Interviewer: The target is the DUF1883 domain-containing protein from Propionispira, and its sequence, which may be one domain of the protein, is: MNFIKYDLGPVAGGNKVRVTLDIQANVMLMDRMNFSLYNDSLAFKYFGGYYKNSPVTIDVPDTDHWYVIIDLGGAAGPVKTTCSVIS
The binder is a nanobody, and its starting sequence is: QVQLQESGGGLVQAGGSLRLSCAASGSDIDEYDFGWYRQAPGKEREFVAGITPIGRAYYADSVKGRFTISRDNDTVYLQMNSLKPEDTAVYYCAAVREFRGVDESGWDYWGQGTQVTVSS

This is the structural model for those sequences.
Amino acid sequence: MNFIKYDLGPVAGGNKVRVTLDIQANVMLMDRMNFSLYNDSLAFKYFGGYYKNSPVTIDVPDTDHWYVIIDLGGAAGPVKTTCSVIS
Amino acid sequence: QVQLQESGGGLVQAGGSLRLSCAASGSDIDEYDFGWYRQAPGKEREFVAGITPIGRAYYADSVKGRFTISRDNDTVYLQMNSLKPEDTAVYYCAAVREFRGVDESGWDYWGQGTQVTVSS
């Protein structure tokens, strides 16, 4: 299954992540450990959900190294996305 | 409101297979994460498998490679292959709209369970 990954690096808790999409997707904020679990199809934790509308805002719960994963469920073709940290 | 109804449990020999179904009813079912949990007598309820709204499957380490979760509109399935006596438990379907991990407290809706018994 294909996904788009944004490696945000260190992000302080209390910030937000703003994601824009032109297609429906699972938008998932996860730390480094949970990205490894996700990639191995094991039990993992993420913040976010399935979104039909853009923009998406997700609160960063803790200071950590964060990734945003945009999972398209096997959909193919060009997808326009942006991802930024905002306060 | 979401209601969940499990079916497909039963008695099976070790090494055998079973397929569980979870019928979901309610609005916006396509936006929910679904999961399967199980509880053996005297044990805590444990995560088995989950599936995201977009169809990404994820598993407990103990069942990965043997169990497959899938979804089709309003029904969630658990294909259980190479069953072991240790898989004996009541299996529960669970659902949540805003996924927050596989902790038992992270799910908002639960079915009543279906018994799976694996004999040696």
The effects discussed here are computed, not measured: they come from predicted structures and a scoring of the binding interface.

Interviewer: The first variant has one mutation, R56Y, in CDR2. How does it do?

Designer: It is predicted to be tolerated, with no real change, so the starting design stays the baseline. Residues are counted straight along each chain, not in an antibody scheme. In the baseline, binder Arg56 lies against target Met1 and Tyr38, hydrogen-bonds to Tyr38 and forms a salt bridge with target Asp71. Tyr56 gives up that charge pairing. Its side chain hydrogen-bonds to the backbone of Tyr38 and to Ser41, and its ring rests on Tyr38 and Phe44. Binder Thr52 loses its hydrogen bond to target Asn26. The likely reading is that aromatic contact makes up for the lost charge.

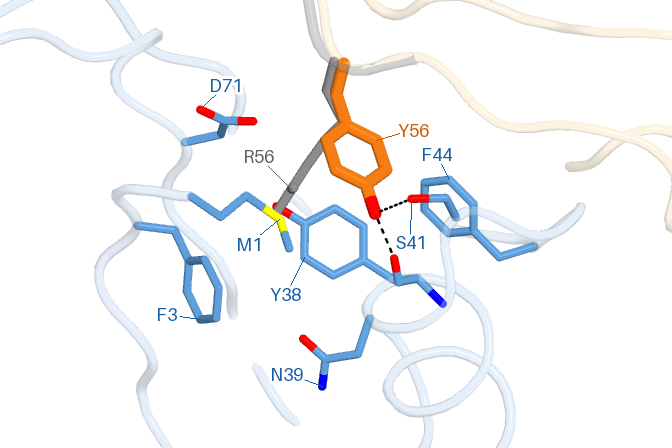
R56Y, with the old side chain in gray, the new one in orange and target residues, including Tyr38, Ser41, Phe44 and Asp71, in blue. Dashes in these pictures mark polar contacts in a single prediction; some don't hold up in repeat predictions, and the text doesn't count them.

Interviewer: What about R56H at the same position?

Designer: This one is predicted to be advantageous, and it becomes the baseline. His56 also drops the salt bridge with target Asp71, while its side chain hydrogen-bonds to the backbone of Tyr38 and its ring sits against Tyr38 and Phe44. Tyrosine makes those contacts too, so they don't explain why histidine does better. One possibility is that the smaller ring fits without costing Thr52 its bond to target Asn26.

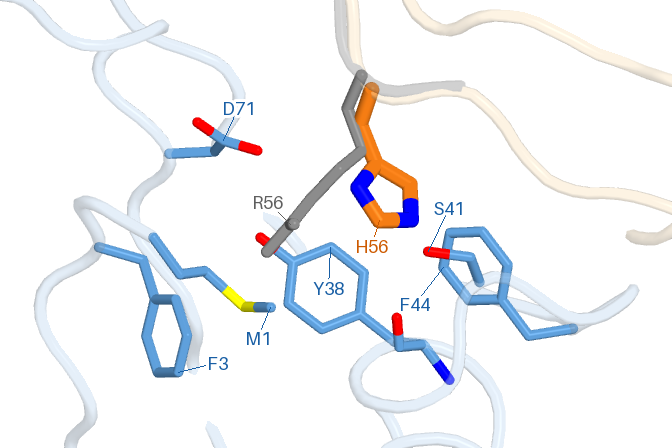
R56H beside target residues Tyr38, Phe44 and Asp71.

Interviewer: Next come three mutations together: T52S and I54F in CDR2, and V102T in CDR3.

Designer: Predicted affinity falls, and the baseline is kept. Thr52 hydrogen-bonds to target Asn26, but Ser52 has no lasting contact. Ile54 sits among target Asn26, Tyr50, Asp71, Leu72 and Gly73, with a hydrogen bond from its backbone to Asn26. Phe54 keeps the packing and adds Ala25, yet loses that bond. Residue 102 touches target Ala43 either way, and Asp30 loses its salt bridge with target Lys52. The lost polar contacts probably outweigh the extra ring surface, though the three mutations can't be separated.

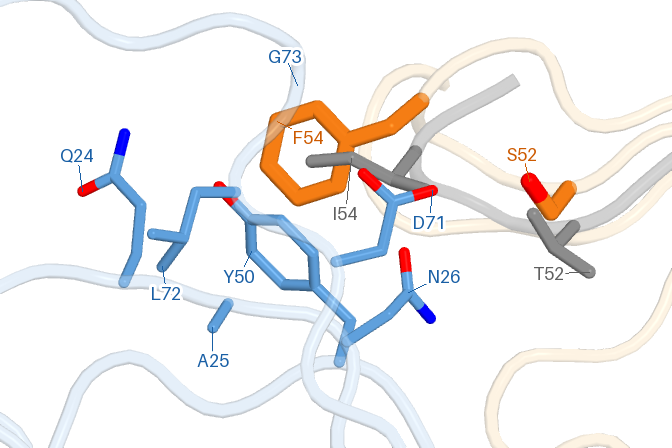
I54F and T52S near target residues Asn26, Tyr50, Asp71 and Leu72.

Interviewer: Now D33V in CDR1, with P53M and Y58D in CDR2.

Designer: The combination is computed to be strongly unfavorable, so the baseline stands. Asp33 hydrogen-bonds to target Tyr46, Pro53 lies on target Asn26 and Tyr50, and Tyr58 covers target Leu42, Ala43 and Phe44. The variant's placement is too uncertain to read new contacts. Valine's side chain can't hydrogen-bond, and aspartate is a poor stand-in for an aromatic ring over nonpolar residues, so either could contribute.

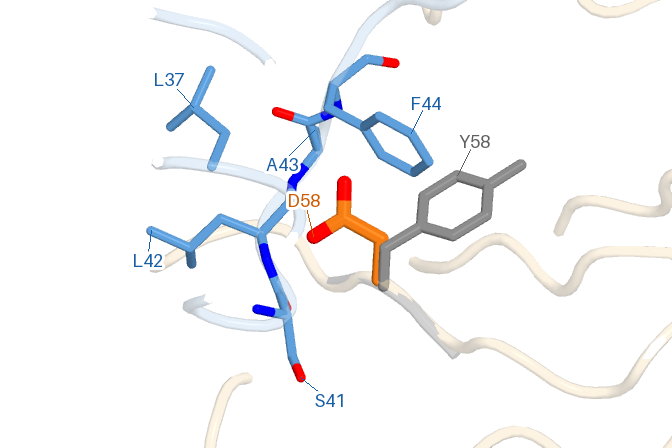
Y58D, with the variant laid onto the earlier design's pose, near target residues Leu42, Ala43 and Phe44.

Interviewer: And P53W and Y59I in CDR2, with F99M in CDR3?

Designer: This variant is predicted to be severely damaging and is dropped. Pro53 touches target Asn26 and Tyr50, the backbone of Tyr59 pairs with the backbones of target Ser41 and Ala43, and Phe99 rests on target Tyr46. None of the replacements has a dependable position. Tryptophan is far bulkier than proline and may not fit, but the model can't say which mutation does the harm.

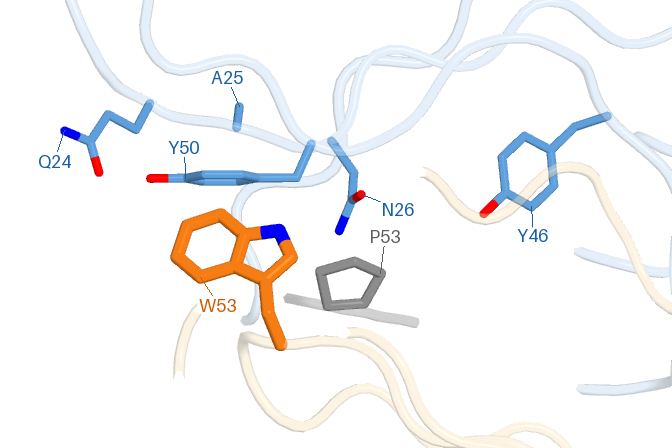
P53W near target residues Asn26, Tyr46 and Tyr50.

Interviewer: The following variant has E31P in CDR1, plus P53L and Y59S in CDR2.

Designer: It is expected to hurt binding badly, and the baseline is unchanged. Glu31 forms a salt bridge with target Lys52, and proline has no charge to replace it. Pro53 and Tyr59 begin with the contacts just described. Again the new side chains can't be placed with any certainty, so the blame stays shared.

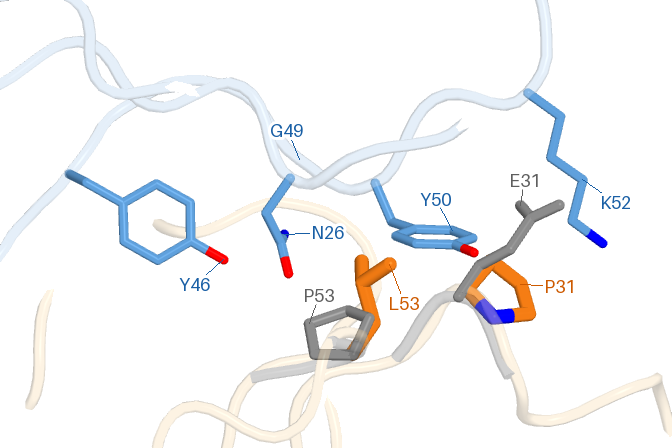
P53L and E31P, with the variant laid onto the earlier design's pose, near target residues Asn26, Tyr50 and Lys52.

Interviewer: Then E31Y in CDR1, I54L in CDR2 and R100F in CDR3, all at once.

Designer: Together they are predicted to strengthen binding, and all three join His56 in the baseline. Tyr31 trades the salt bridge for contact with both target Tyr50 and Lys52. Leu54 keeps its backbone hydrogen bond to Asn26 and gains Ala25, while leaving Asp71. Arg100 has only slight contact with target Lys45 and Tyr46, and Phe100 has as little with Phe47. A plausible reason is the added aromatic surface beside Tyr50, but no single mutation can claim the gain.

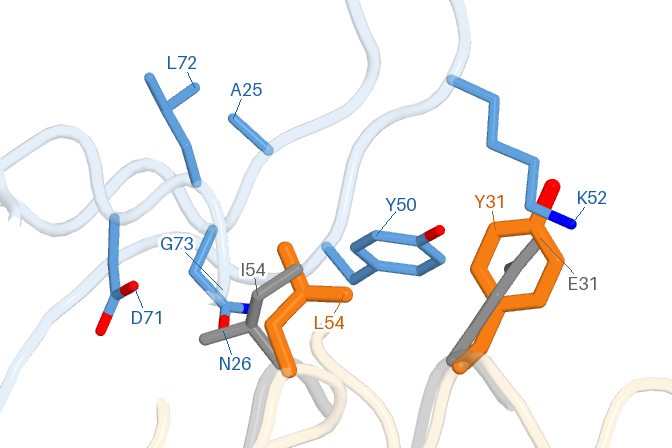
I54L and E31Y near target residues Ala25, Asn26, Tyr50, Lys52 and Leu72.

Interviewer: How about H56N and Y58F in CDR2, with V102T in CDR3?

Designer: Predicted affinity falls sharply, so this goes no further. His56 contacts target Met1, Tyr38 and Phe44 and bonds to the backbone of Tyr38. Asn56 has none of that, only a hydrogen bond to Asp71. Phe58 stays on Phe44 but leaves Ala43, while Thr102 gains contact with Ala43. The loss of the ring at 56 is a reasonable suspect, though not an isolated one.

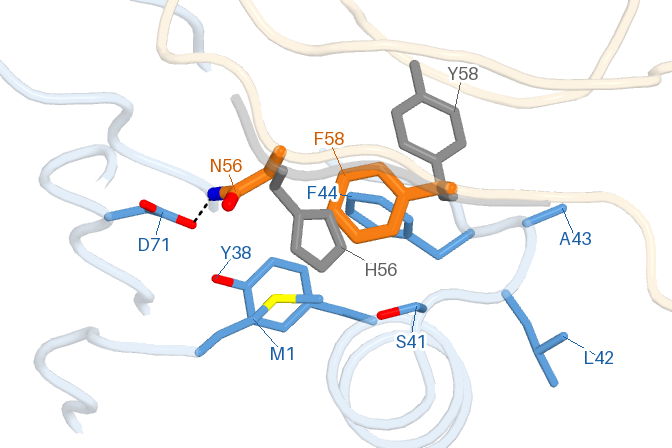
H56N and Y58F near target residues Tyr38, Ala43, Phe44 and Asp71.

Interviewer: Next, Y31R and D33T in CDR1, with D103T in CDR3.

Designer: It is computed to be highly unfavorable, and the baseline holds. Tyr31 lies on target Tyr50 and Lys52, Asp33 hydrogen-bonds to Tyr46, and Asp103 lightly touches Lys45. The variant's contacts can't be trusted. Arg31 would bring positive charge towards Lys52, which may repel it, but D33T and D103T are equally open to suspicion here.

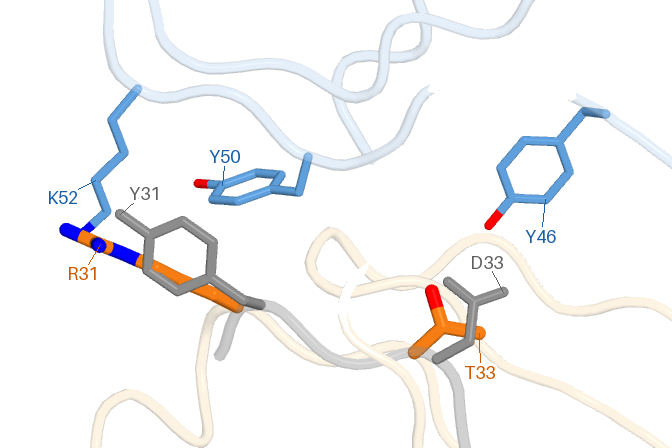
Y31R and D33T near target residues Tyr46, Tyr50 and Lys52.

Interviewer: A single mutation in CDR3 now: F100Y.

Designer: It is predicted to be neutral, and Phe100 stays. Tyr100 makes firmer contact with target Phe47 than Phe100 does, without a visible benefit. Both are aromatic, which probably explains why they are interchangeable.

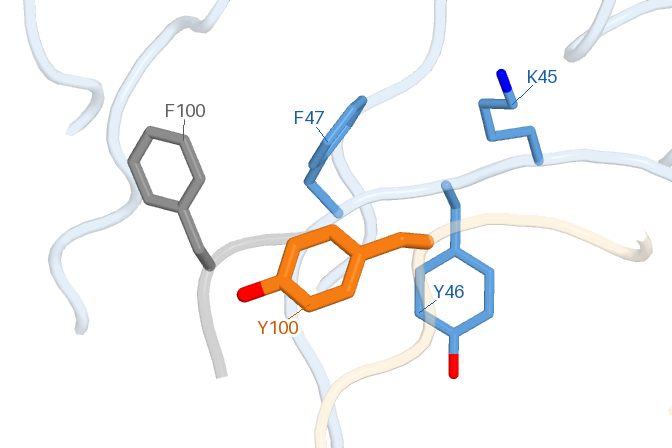
F100Y, with the old binder laid onto the new pose, near target residues Lys45, Tyr46 and Phe47.

Interviewer: And D33T on its own?

Designer: Alone, it is predicted to be severely damaging, so Asp33 is kept. Its hydrogen bond to target Tyr46 gives way to a faint touch from Thr33. Elsewhere, Leu54 loses its contacts with Asn26 and His56 its bond to the Tyr38 backbone, while Tyr58 gains Ser41 and Leu42. Threonine is polar but uncharged, so the negative charge may matter here. This mutation could also account for the earlier failure alongside Y31R and D103T, which leaves those two unjudged.

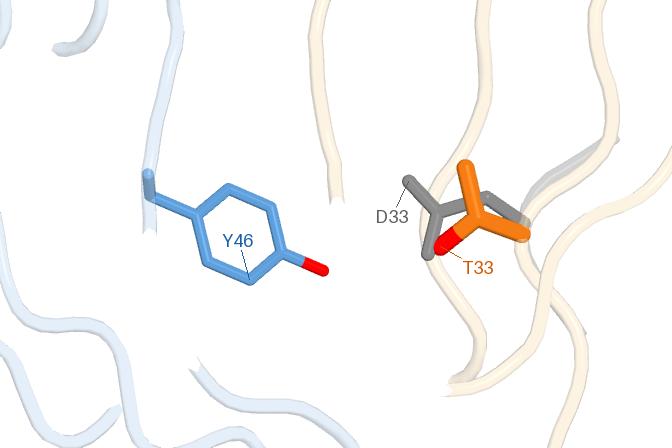
D33T beside target residue Tyr46.

Interviewer: What of L54R and Y59D in CDR2, with E104Q in CDR3?

Designer: The group is expected to hurt binding greatly, and it is rejected. Leu54 nestles among target Ala25, Asn26, Tyr50, Leu72 and Gly73, Tyr59 holds its backbone pairing, and Glu104 has no steady contact with the target. No reliable new contacts emerge. Arginine's charge suits a partly nonpolar site poorly, which may be part of the problem.

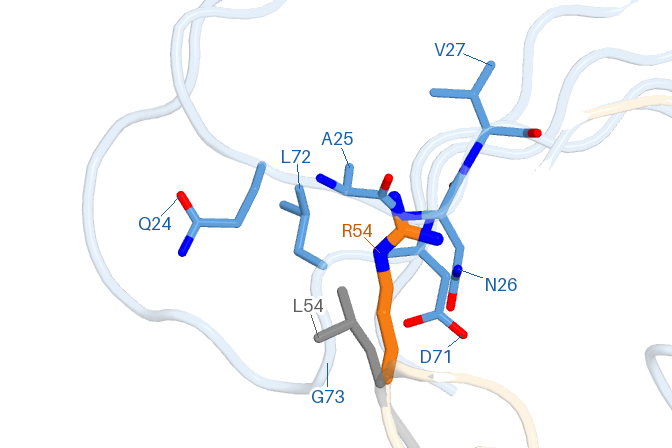
L54R, with the variant laid onto the earlier design's pose, near target residues Ala25, Asn26, Asp71 and Leu72.

Interviewer: Then Y31T in CDR1, with Y58S and Y59N in CDR2.

Designer: This is predicted to weaken binding, and the baseline remains. Thr31 still meets target Tyr50 but not Lys52. Ser58 touches Leu42 and Phe44 instead of Ala43 and Phe44. Asn59 keeps the backbone pairing with Ser41 and Ala43. Thr52 and Leu54 both lose hydrogen bonds to Asn26. Smaller side chains at 31 and 58 offer less aromatic surface, a likely but unseparated cause.

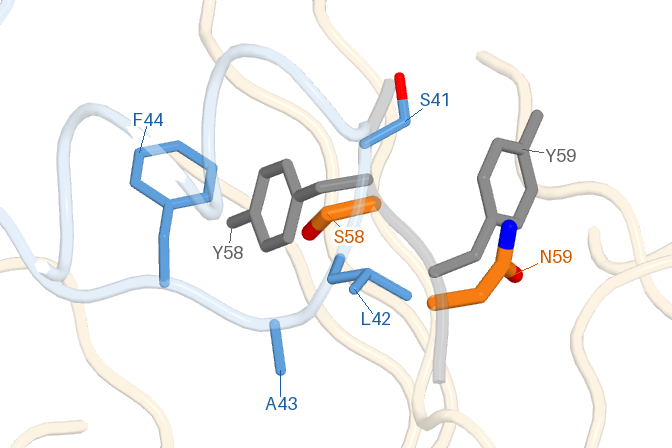
Y58S and Y59N near target residues Ser41, Leu42, Ala43 and Phe44.

Interviewer: Now Y31E in CDR1, A57S in CDR2 and F100R in CDR3.

Designer: The set is computed to be unfavorable and isn't adopted. Glu31 regains the salt bridge with target Lys52 and still lies on Tyr50. Ser57 brushes Ser41 just as Ala57 does, and Arg100 shifts its slight contact from Phe47 to Lys45 and Tyr46. Leu54 loses its contacts with Asn26. Arginine near Lys45 places like charges close together, which may contribute.

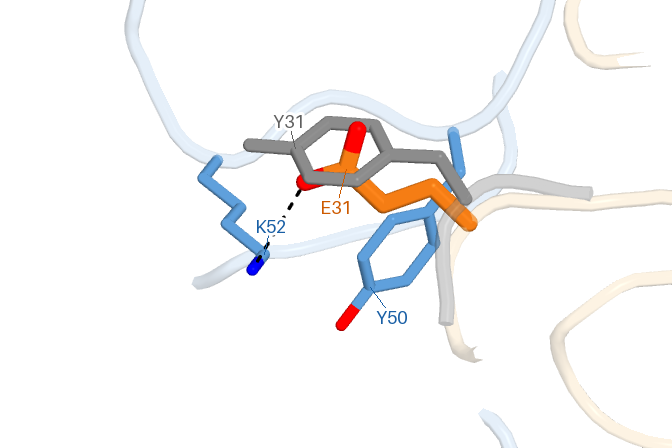
Y31E near target residues Tyr50 and Lys52.

Interviewer: Next is P53S in CDR2, with V96G and E98D in CDR3.

Designer: Predicted affinity rises, and all three enter the baseline. Ser53 stays against target Tyr50 and adds a hydrogen bond to Asn26. Residue 96 has no steady target contact before or after, and Asp98 adds a slight touch on Tyr51 to the one on Gly48. The new polar contact at 53 is the clearest candidate, but the other two mutations may help as well.

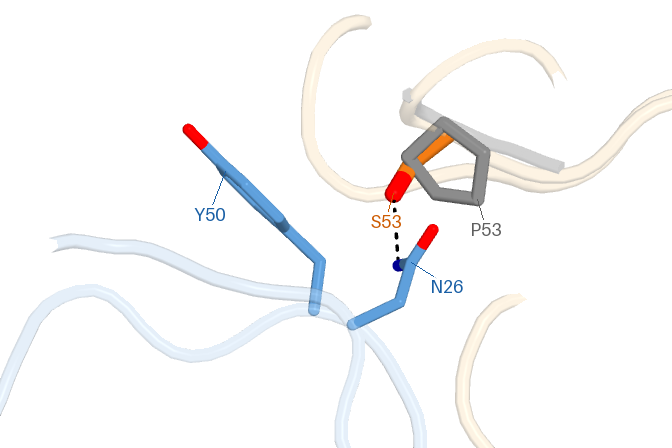
P53S near target residues Asn26 and Tyr50.

Interviewer: And V102S in CDR3?

Designer: It is predicted to make no meaningful difference, so Val102 stays. Ser102 still rests on target Ala43, its backbone pairs with that of Phe44, and neighboring Asp103 settles on Lys45. Why these additions bring no gain isn't clear from the contacts.

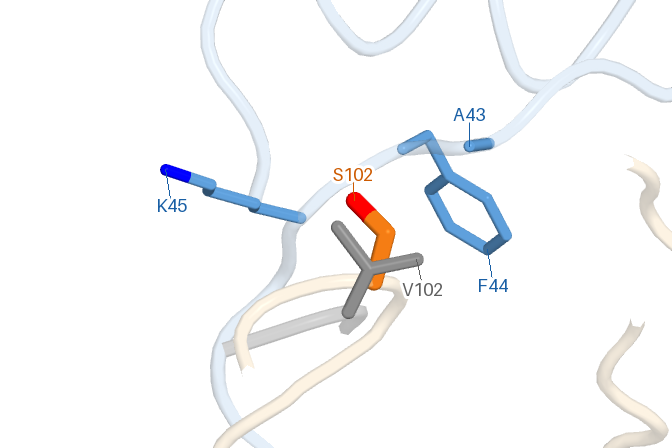
V102S near target residues Ala43, Phe44 and Lys45.

Interviewer: Which design comes out on top, and how does it compare with the start?

Designer: The best is the baseline carrying E31Y, P53S, I54L, R56H, V96G, E98D and R100F. It is predicted to bind far more strongly than the starting design, though whether it really binds is unknown. Its sequence is: QVQLQESGGGLVQAGGSLRLSCAASGSDIDYYDFGWYRQAPGKEREFVAGITSLGHAYYADSVKGRFTISRDNDTVYLQMNSLKPEDTAVYYCAAGRDFFGVDESGWDYWGQGTQVTVSS

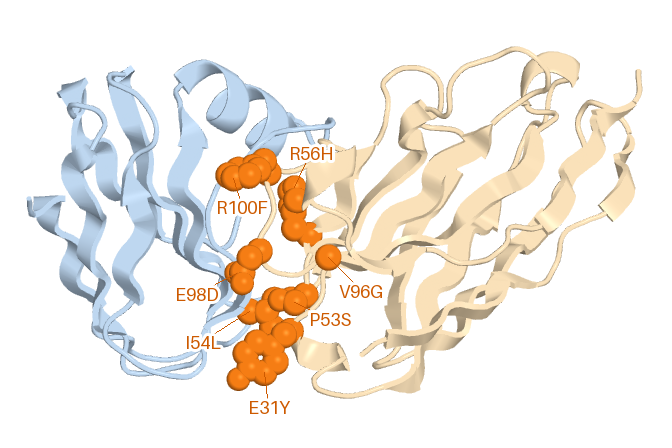
The whole final complex, with the target in pale blue, the binder in pale orange and the side chains that differ from the start as orange spheres.

Interviewer: So what does this target want from a binder?

Designer: The predictions favor a negative charge at 33, facing target Tyr46. That is the firmest lesson, because D33T fails alone. At 56 they favor histidine, which meets Tyr38 and Phe44; tyrosine only matches arginine, and asparagine appears only in a failed group.

The rest is less certain, because most of those mutations come in groups. Position 54 seems to want leucine, or else isoleucine, against Asn26 and Leu72; phenylalanine and arginine there both sit in losing variants. Tyrosine looks good at 31, over Tyr50 and Lys52, and small, polar serine at 53, near Asn26. Keeping Thr52, Tyr58, Tyr59 and Phe99 is the cautious choice, since every variant that changes them does worse. Position 100 accepts phenylalanine or tyrosine, and 102 accepts valine or serine.

What to avoid, on these predictions, is losing Asp33, putting bulky residues at 53, placing charge at 54 or 58, or trading the ring at 56 for a small amide. Asp30, Phe47 and Lys64 also touch the target, but no variant tests them.